Q: The target is 2-iminobutanoate/2-iminopropanoate deaminase from Atribacterota, with this sequence: MDSIQVVVAGPKNVPYSGALYAGDFIYVSGQVPLDESKQVVGEDIETQTTFVLEKIETLLAKAGANLNHIVKTTVFLTDMKNFSKMNEAYGKKFKDIYPCRSCIEVGQLPAPVLIEIEAIAYFPKK

The starting binder is a nanobody, numbered sequentially along its chain: QVQLVESGGGLVQAGGSLRLSCAASGSISDVSYEGWYRQAPGKQRELVAAIFSSGSIDYADSVKGRFTLSRDNAKNTVYLQMNSLKPEDTAVYYCNVNTRRIYWGQGTQVTVSS

Co-folded model of the target and the binder:
């Protein structure tokens, strides 16, 4: 199978997909802790991390996958002082095998949030 | 040994309603989400509705406002209330409980005539 399949389209009028299926992998665009009304969910890093991972799970569910299929994440923090608290919330979402991960501090994210996470999942078609 | 048993499918006229049920025969721990997928002939299986461990519910855009997912924890049963049915909703509907191990029901046919 040589085609790329859109699992979740991006928001209207923006040049990215929410999630794509290519080969055995699902690629999930970076998620920020904004709700459907574009309001920030939670004031602390723990709540924002939890919500972002739940958003990623809803995108993966469109392809029948879940967080256990993730093999790689990239975590963007606005303040590396949040690293330990982010790790605590993040760790609760993975059961057996943690994804490979990069975590970096960035100058700014596209919303007034503390965190953004992107993911790649391994989910072979049957 | 957990089995998912689906019921409630059938033939209905456009504009009608059906209620699908999915009962689990045992206890399932560490559920990520549970809900319903559907597959029409010649199409890929797609998510219809799912309830996540947080309690939030996500619906496919094509069914939002018409379908309602609910769960009866005492009966270990998930329901899909399907209102304002359209011929495009014709498919085999599959109950799913998504954990580390993915559980599927046998499928129940829903046919909507115009």

A: All structures and binding effects here are predicted by computation, not measured in a laboratory.

Q: Evaluate the effect of S32N on the binder's affinity for the target.

A: No discernible effect is predicted, so the starting design remains the incumbent. In the binder's CDR1, S32 only grazes the target's E57 and N66. Asparagine rests against N66, and the binder's Y33 gains a hydrogen bond to the backbone of target G64, but these additions appear to count for little.

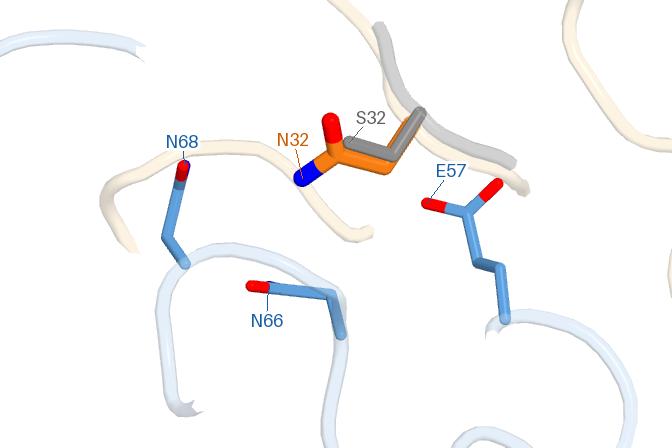
S32N beside target E57, N66 and N68, with the old side chain gray, the new one orange and target residues blue. Throughout, dashed lines are the polar contacts of just the one model drawn; the text goes by what most predictions agree on, which may be fewer bonds.

Q: What's the binding outcome of F52W?

A: A large predicted reduction. F52, in CDR2, lies against a target helix at E57, T58 and A61. With tryptophan there is no reliable model of the complex, so its contacts are unknown. The larger double ring may not fit where the phenyl ring sits.

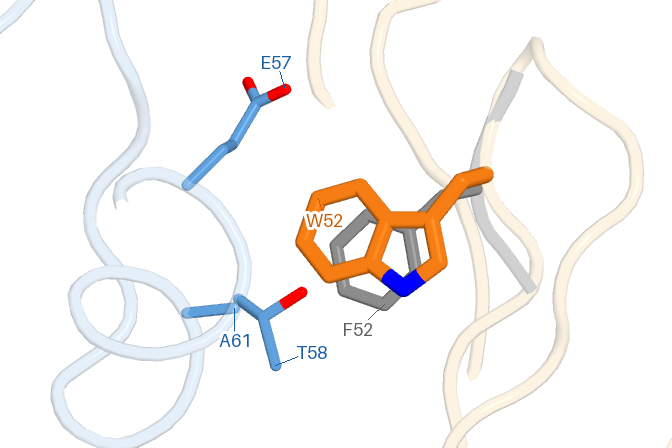
F52W with target E57, T58 and A61.

Q: Characterise the effect of S32F on binding.

A: Strongly favourable: predicted binding improves greatly, and this variant becomes the incumbent. Where serine hardly reached the target, phenylalanine packs against its E57, N66, L67, N68 and K95. A broad ring can cover both leucine and the carbon portions of polar side chains, so it probably fills space that serine and asparagine leave open.

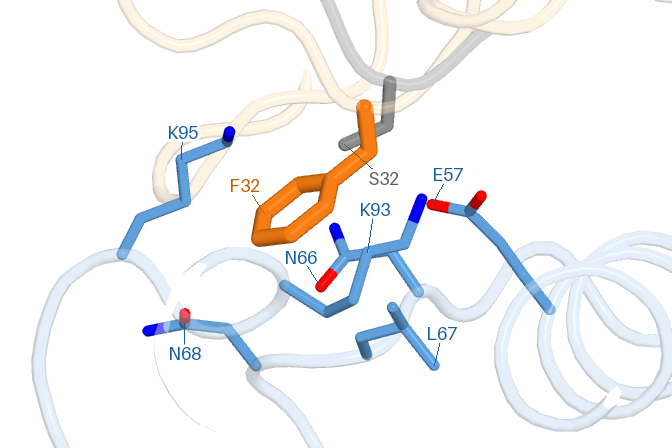
S32F among target E57, N66, L67, N68, K93 and K95.

Q: How does F32T/N98P affect affinity?

A: Predicted affinity decreases sharply, and the variant has no dependable bound pose. Threonine removes the ring that covers the target's surface around L67. In CDR3, proline removes the amide of N98, which hydrogen-bonds to target N66 and the backbone of G64, and it also constrains the binder's backbone. Either substitution could be responsible.

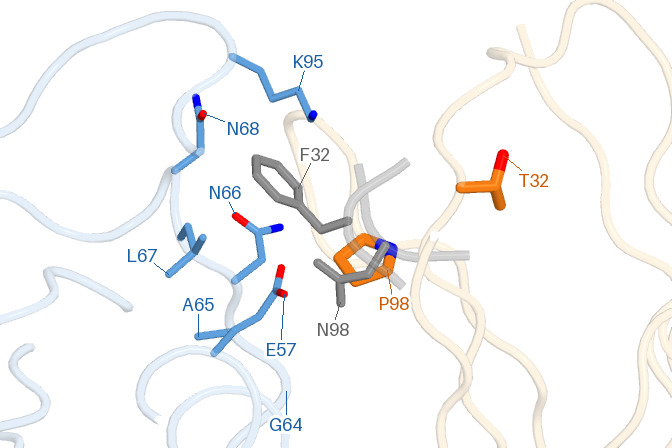
F32T/N98P laid onto the incumbent's pose, near target E57, G64, N66, L67 and K95.

Q: What's the outcome of R100L?

A: An improvement in predicted binding, giving a new incumbent that carries F32 and L100. R100, in CDR3, forms a salt bridge with target D96. Leucine gives that up but still packs on D96 and also meets N68 and K95, while the binder's Y33 gains a hydrogen bond to the G64 backbone. An exposed salt bridge competes with water, and a more compact, uncharged side chain may suit this spot better, especially beside the positive K95.

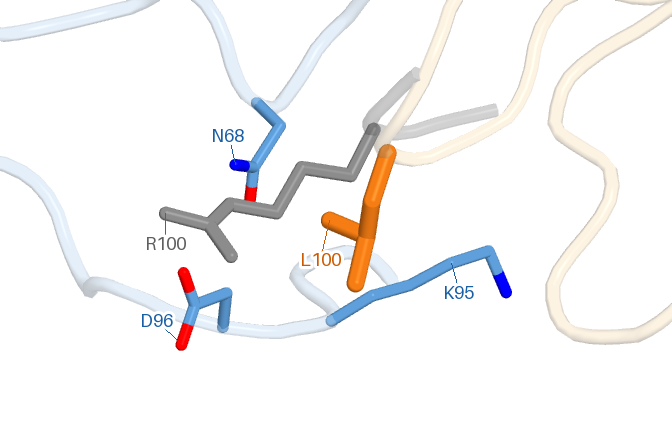
R100L with target N68, K95 and D96.

Q: Characterise what F32Q does to binding.

A: Very unfavourable: modelled binding suffers badly. Glutamine hydrogen-bonds to target N66 and the backbone of L67 and packs on both residues, but it loses the ring's contacts with E57, N68 and K95. The new hydrogen bonds apparently cannot replace broad aromatic packing, which agrees with the indifferent result for asparagine here.

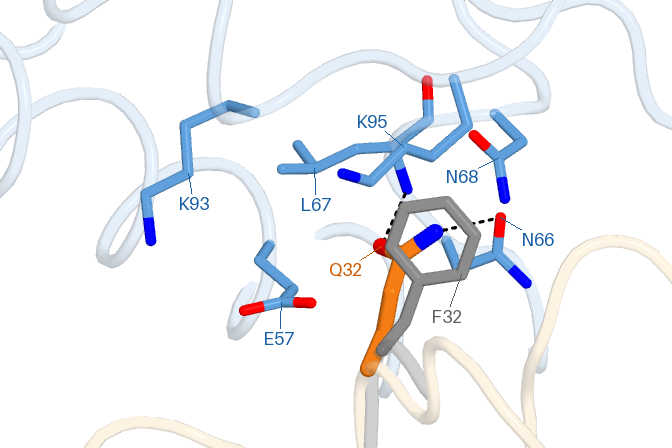
F32Q among target E57, N66, L67, N68, K93 and K95.

Q: Evaluate the effect of L100T on affinity.

A: No discernible change is predicted, and L100 stays. Threonine only brushes target N68, K95 and D96, where leucine packs against them. Since that costs so little, leucine's advantage over arginine may owe more to removing a long, charged side chain than to its own packing.

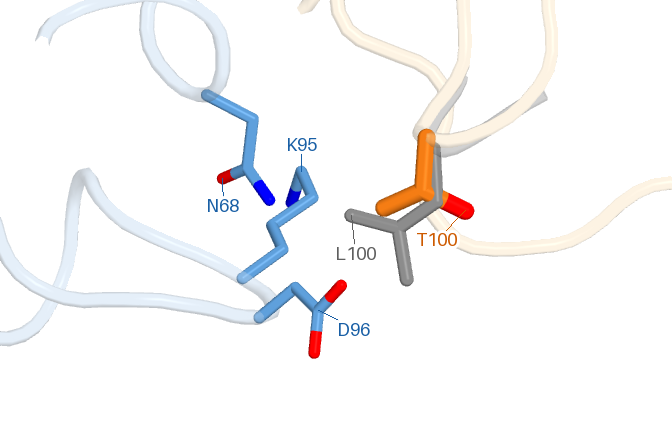
L100T with target N68, K95 and D96.

Q: What's the binding outcome of Y59R/T99F?

A: A steep predicted reduction, with no trustworthy pose for the complex. The binder's Y59, in CDR2, is at the very edge of target K62, and arginine could bring like charges together. T99, in CDR3, hydrogen-bonds to target N66 through its backbone, an arrangement that a bulky ring might disturb. The two effects cannot be separated.

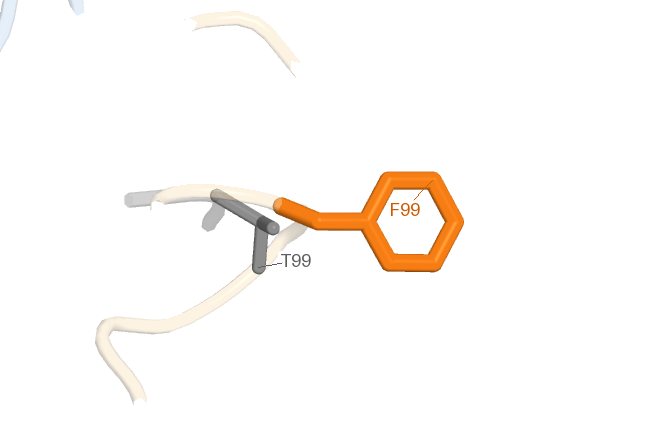
T99F laid onto the incumbent's pose, with no target residue close enough to be drawn.

Q: Characterise the effect of L100F on binding.

A: Unfavourable: predicted binding suffers greatly. Phenylalanine packs on target N68, K95 and D96, just as leucine does. Elsewhere, the binder's F32 loses contact with K95, while its D30 forms a salt bridge with that lysine. The contacts alone don't explain so large a drop, though a ring at position 100 may crowd the surface it shares with F32.

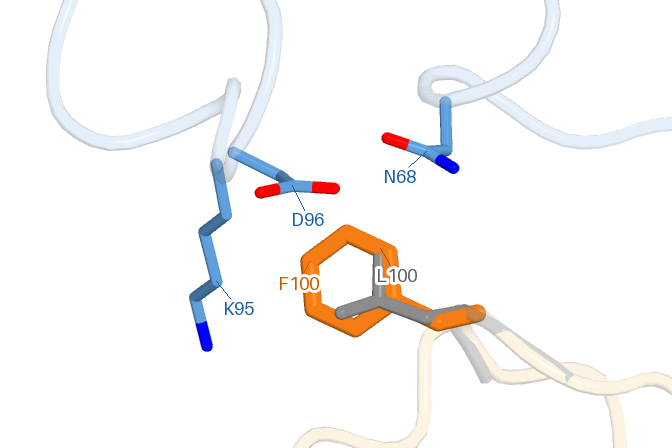
L100F with target N68, K95 and D96.

Q: What does F52I do to affinity?

A: Affinity is predicted to fall steeply. Isoleucine touches target E54 and E57 but loses the packing on T58 and A61, and the binder's F32 loses contact with E57. Hydrophobicity alone seems insufficient. With tryptophan also faring badly, this helix face appears to favour the size and flat shape of phenylalanine.

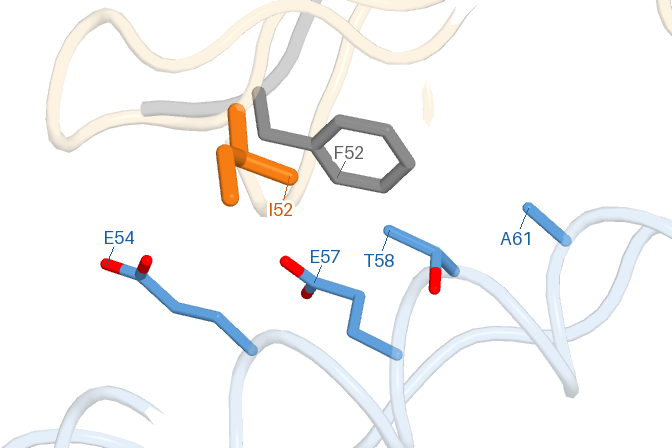
F52I with target E54, E57, T58 and A61.

Q: What's the outcome of D30M/N98D?

A: A large reduction in predicted binding, and no convincing pose emerges. In the incumbent, CDR1's D30 rests against target K95, and methionine removes the negative charge beside that lysine. Aspartate keeps the shape of N98 but cannot donate a hydrogen bond to the backbone carbonyl of target G64, and it places a charge against that loop. Both are plausible costs, and neither is isolated.

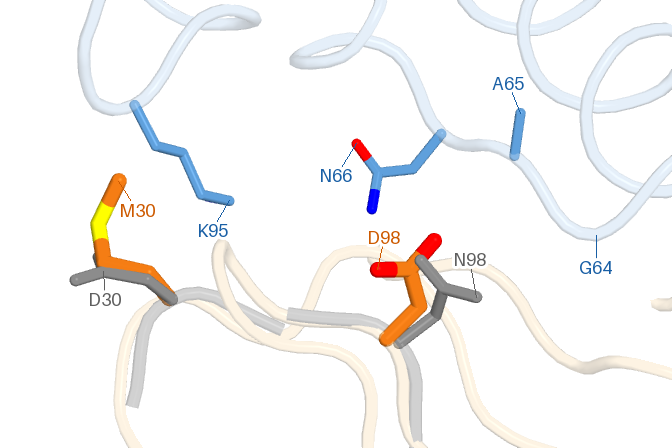
D30M/N98D laid onto the incumbent's pose, near target G64, A65, N66 and K95.

Q: Characterise the effect of S53K/L100F.

A: Strongly unfavourable in the prediction. Position 53, in CDR2, makes no lasting contact as serine or lysine. F100 packs on target N68 and K95 but no longer on D96. The binder's D30 again forms a salt bridge with K95, while F32 loses L67 and K95 and Y33 loses A65. L100F is very costly alone, so it could account for this result, leaving the effect of S53K unknown.

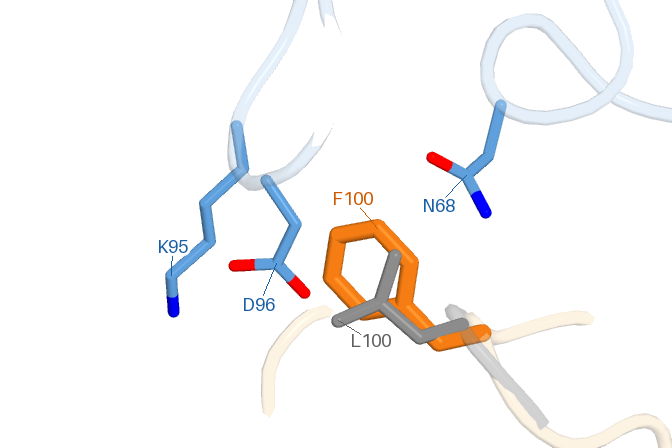
L100F in this variant, with target N68, K95 and D96.

Q: Evaluate the effect of D58L/T99A on affinity.

A: Predicted affinity increases, and both substitutions join F32 and L100 in the incumbent. In CDR2, leucine keeps D58's packing on target T58 but gives up its salt bridge with K62. A99 retains the backbone hydrogen bond to target N66, which needs no threonine side chain. The binder also loses F32's contact with E57 and Y33's bond to G64, so the contacts offer no clear reason for the gain. Leucine may be easier to bury than aspartate, but neither substitution can take the credit alone.

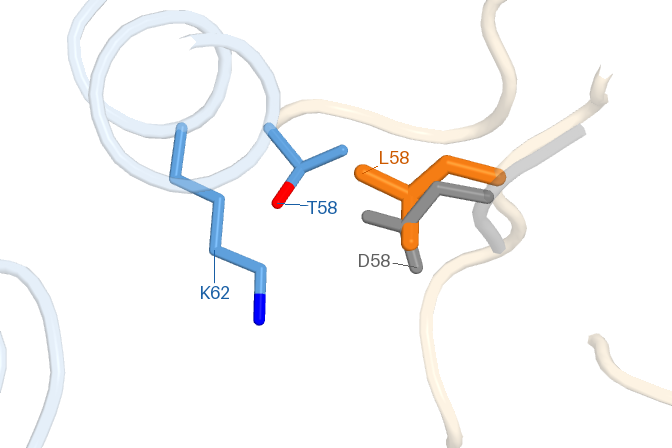
D58L with target T58 and K62.

Q: What's the binding outcome of I102L?

A: No meaningful shift is predicted, so I102 is kept. This CDR3 isoleucine packs on target H69 and F123, whereas leucine touches only F123. The contact with H69 seems dispensable, at least while a similar hydrophobic side chain stays against the phenylalanine.

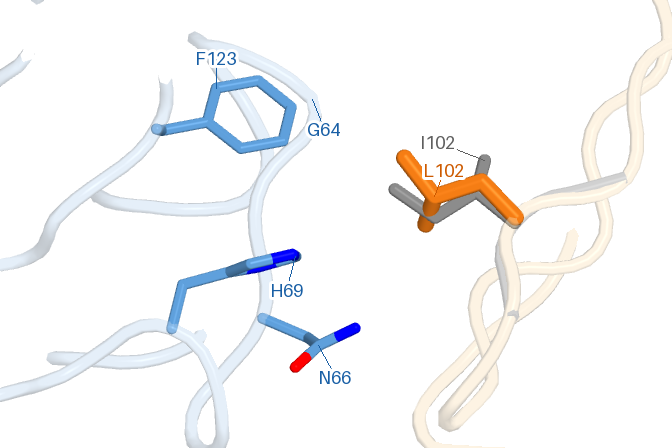
I102L with target G64, N66, H69 and F123.

Q: Characterise the effect of N98S on binding.

A: Neutral: predicted binding is essentially unaltered, and N98 stays. Serine keeps a hydrogen bond to target N66 but loses the packing on it and the bond to the G64 backbone. A small, neutral polar group seems to be enough. The lost G64 bond is therefore unlikely, on its own, to explain the variants containing P98 or D98.

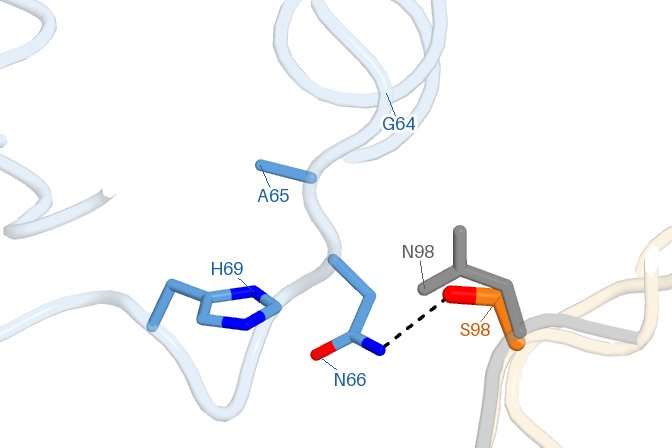
N98S with target G64, A65, N66 and H69.

Q: How does Y33W/S54K affect affinity?

A: Predicted affinity decreases greatly. In CDR1, tryptophan keeps Y33's contact with target A61 and its hydrogen bond to the A65 backbone, but trades packing on A65 and N66 for E57 and G64. In CDR2, lysine forms a salt bridge with target E54, which serine scarcely reaches, and the framework's Y37 gains a hydrogen bond to the G64 backbone. These gains do not rescue the variant. The larger ring may sit poorly against the target loop, although the lysine cannot be ruled out.

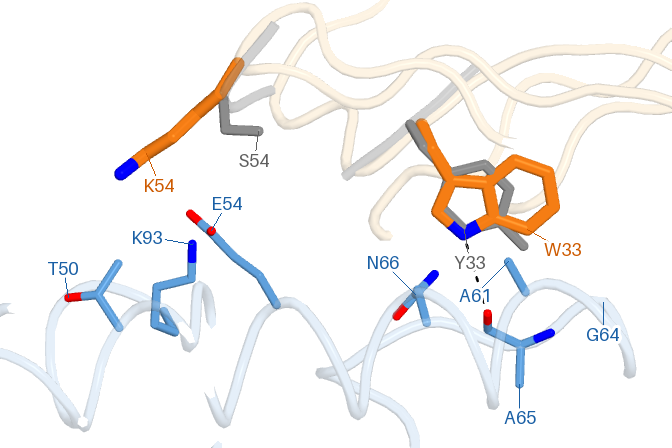
Y33W/S54K with target E54, A61, G64, A65 and N66.

Q: Which design comes out best overall?

A: The one carrying S32F/D58L/T99A/R100L, which has a confidently modelled interface and is predicted to bind far better than the start. Its sequence is: QVQLVESGGGLVQAGGSLRLSCAASGSISDVFYEGWYRQAPGKQRELVAAIFSSGSILYADSVKGRFTLSRDNAKNTVYLQMNSLKPEDTAVYYCNVNALRIYWGQGTQVTVSS

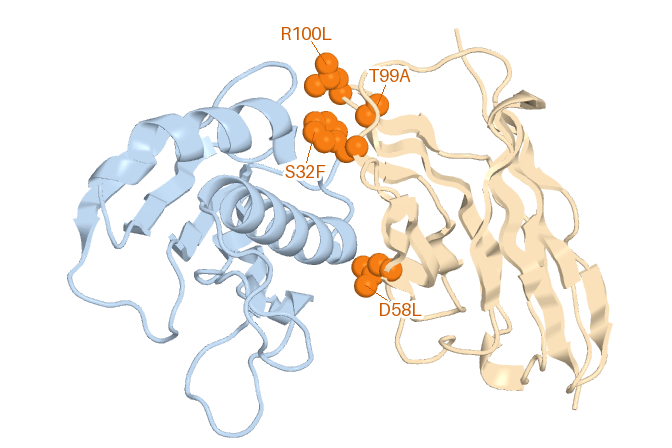
The whole final complex, with the target pale blue, the binder pale orange and the side chains that differ from the start as orange spheres.

Q: What does this target want from a binder?

A: The predictions favour close packing over a helix face, at E57, T58, A61 and K62, and over the neighbouring stretch from G64 to N68. The clearest preferences are for phenylalanine at binder position 32, covering target N66, L67, N68 and K95, and at position 52, lying along the helix. Y33 is worth keeping against target A61, A65 and N66. The framework's Y37 and L47 also meet the helix, and its Q44 hydrogen-bonds to target Q5, though their importance is untested.

In CDR3, the predictions favour a small, neutral hydrogen-bonding residue at 98, asparagine or serine, facing target N66, which the backbone at 99 also engages. Position 100 does best with a modest, uncharged side chain such as leucine or threonine, and 102 accepts isoleucine or leucine against target F123. L58 and A99 are favoured as a pair.

They argue against small or polar residues at 32, tryptophan or isoleucine at 52, and phenylalanine or arginine at 100. Proline or aspartate at 98, phenylalanine at 99 and tryptophan at 33 are suspect, but appear only alongside other substitutions. Added salt bridges and hydrogen bonds do not reliably improve predicted binding here, and side chains of the right size and shape seem to matter more.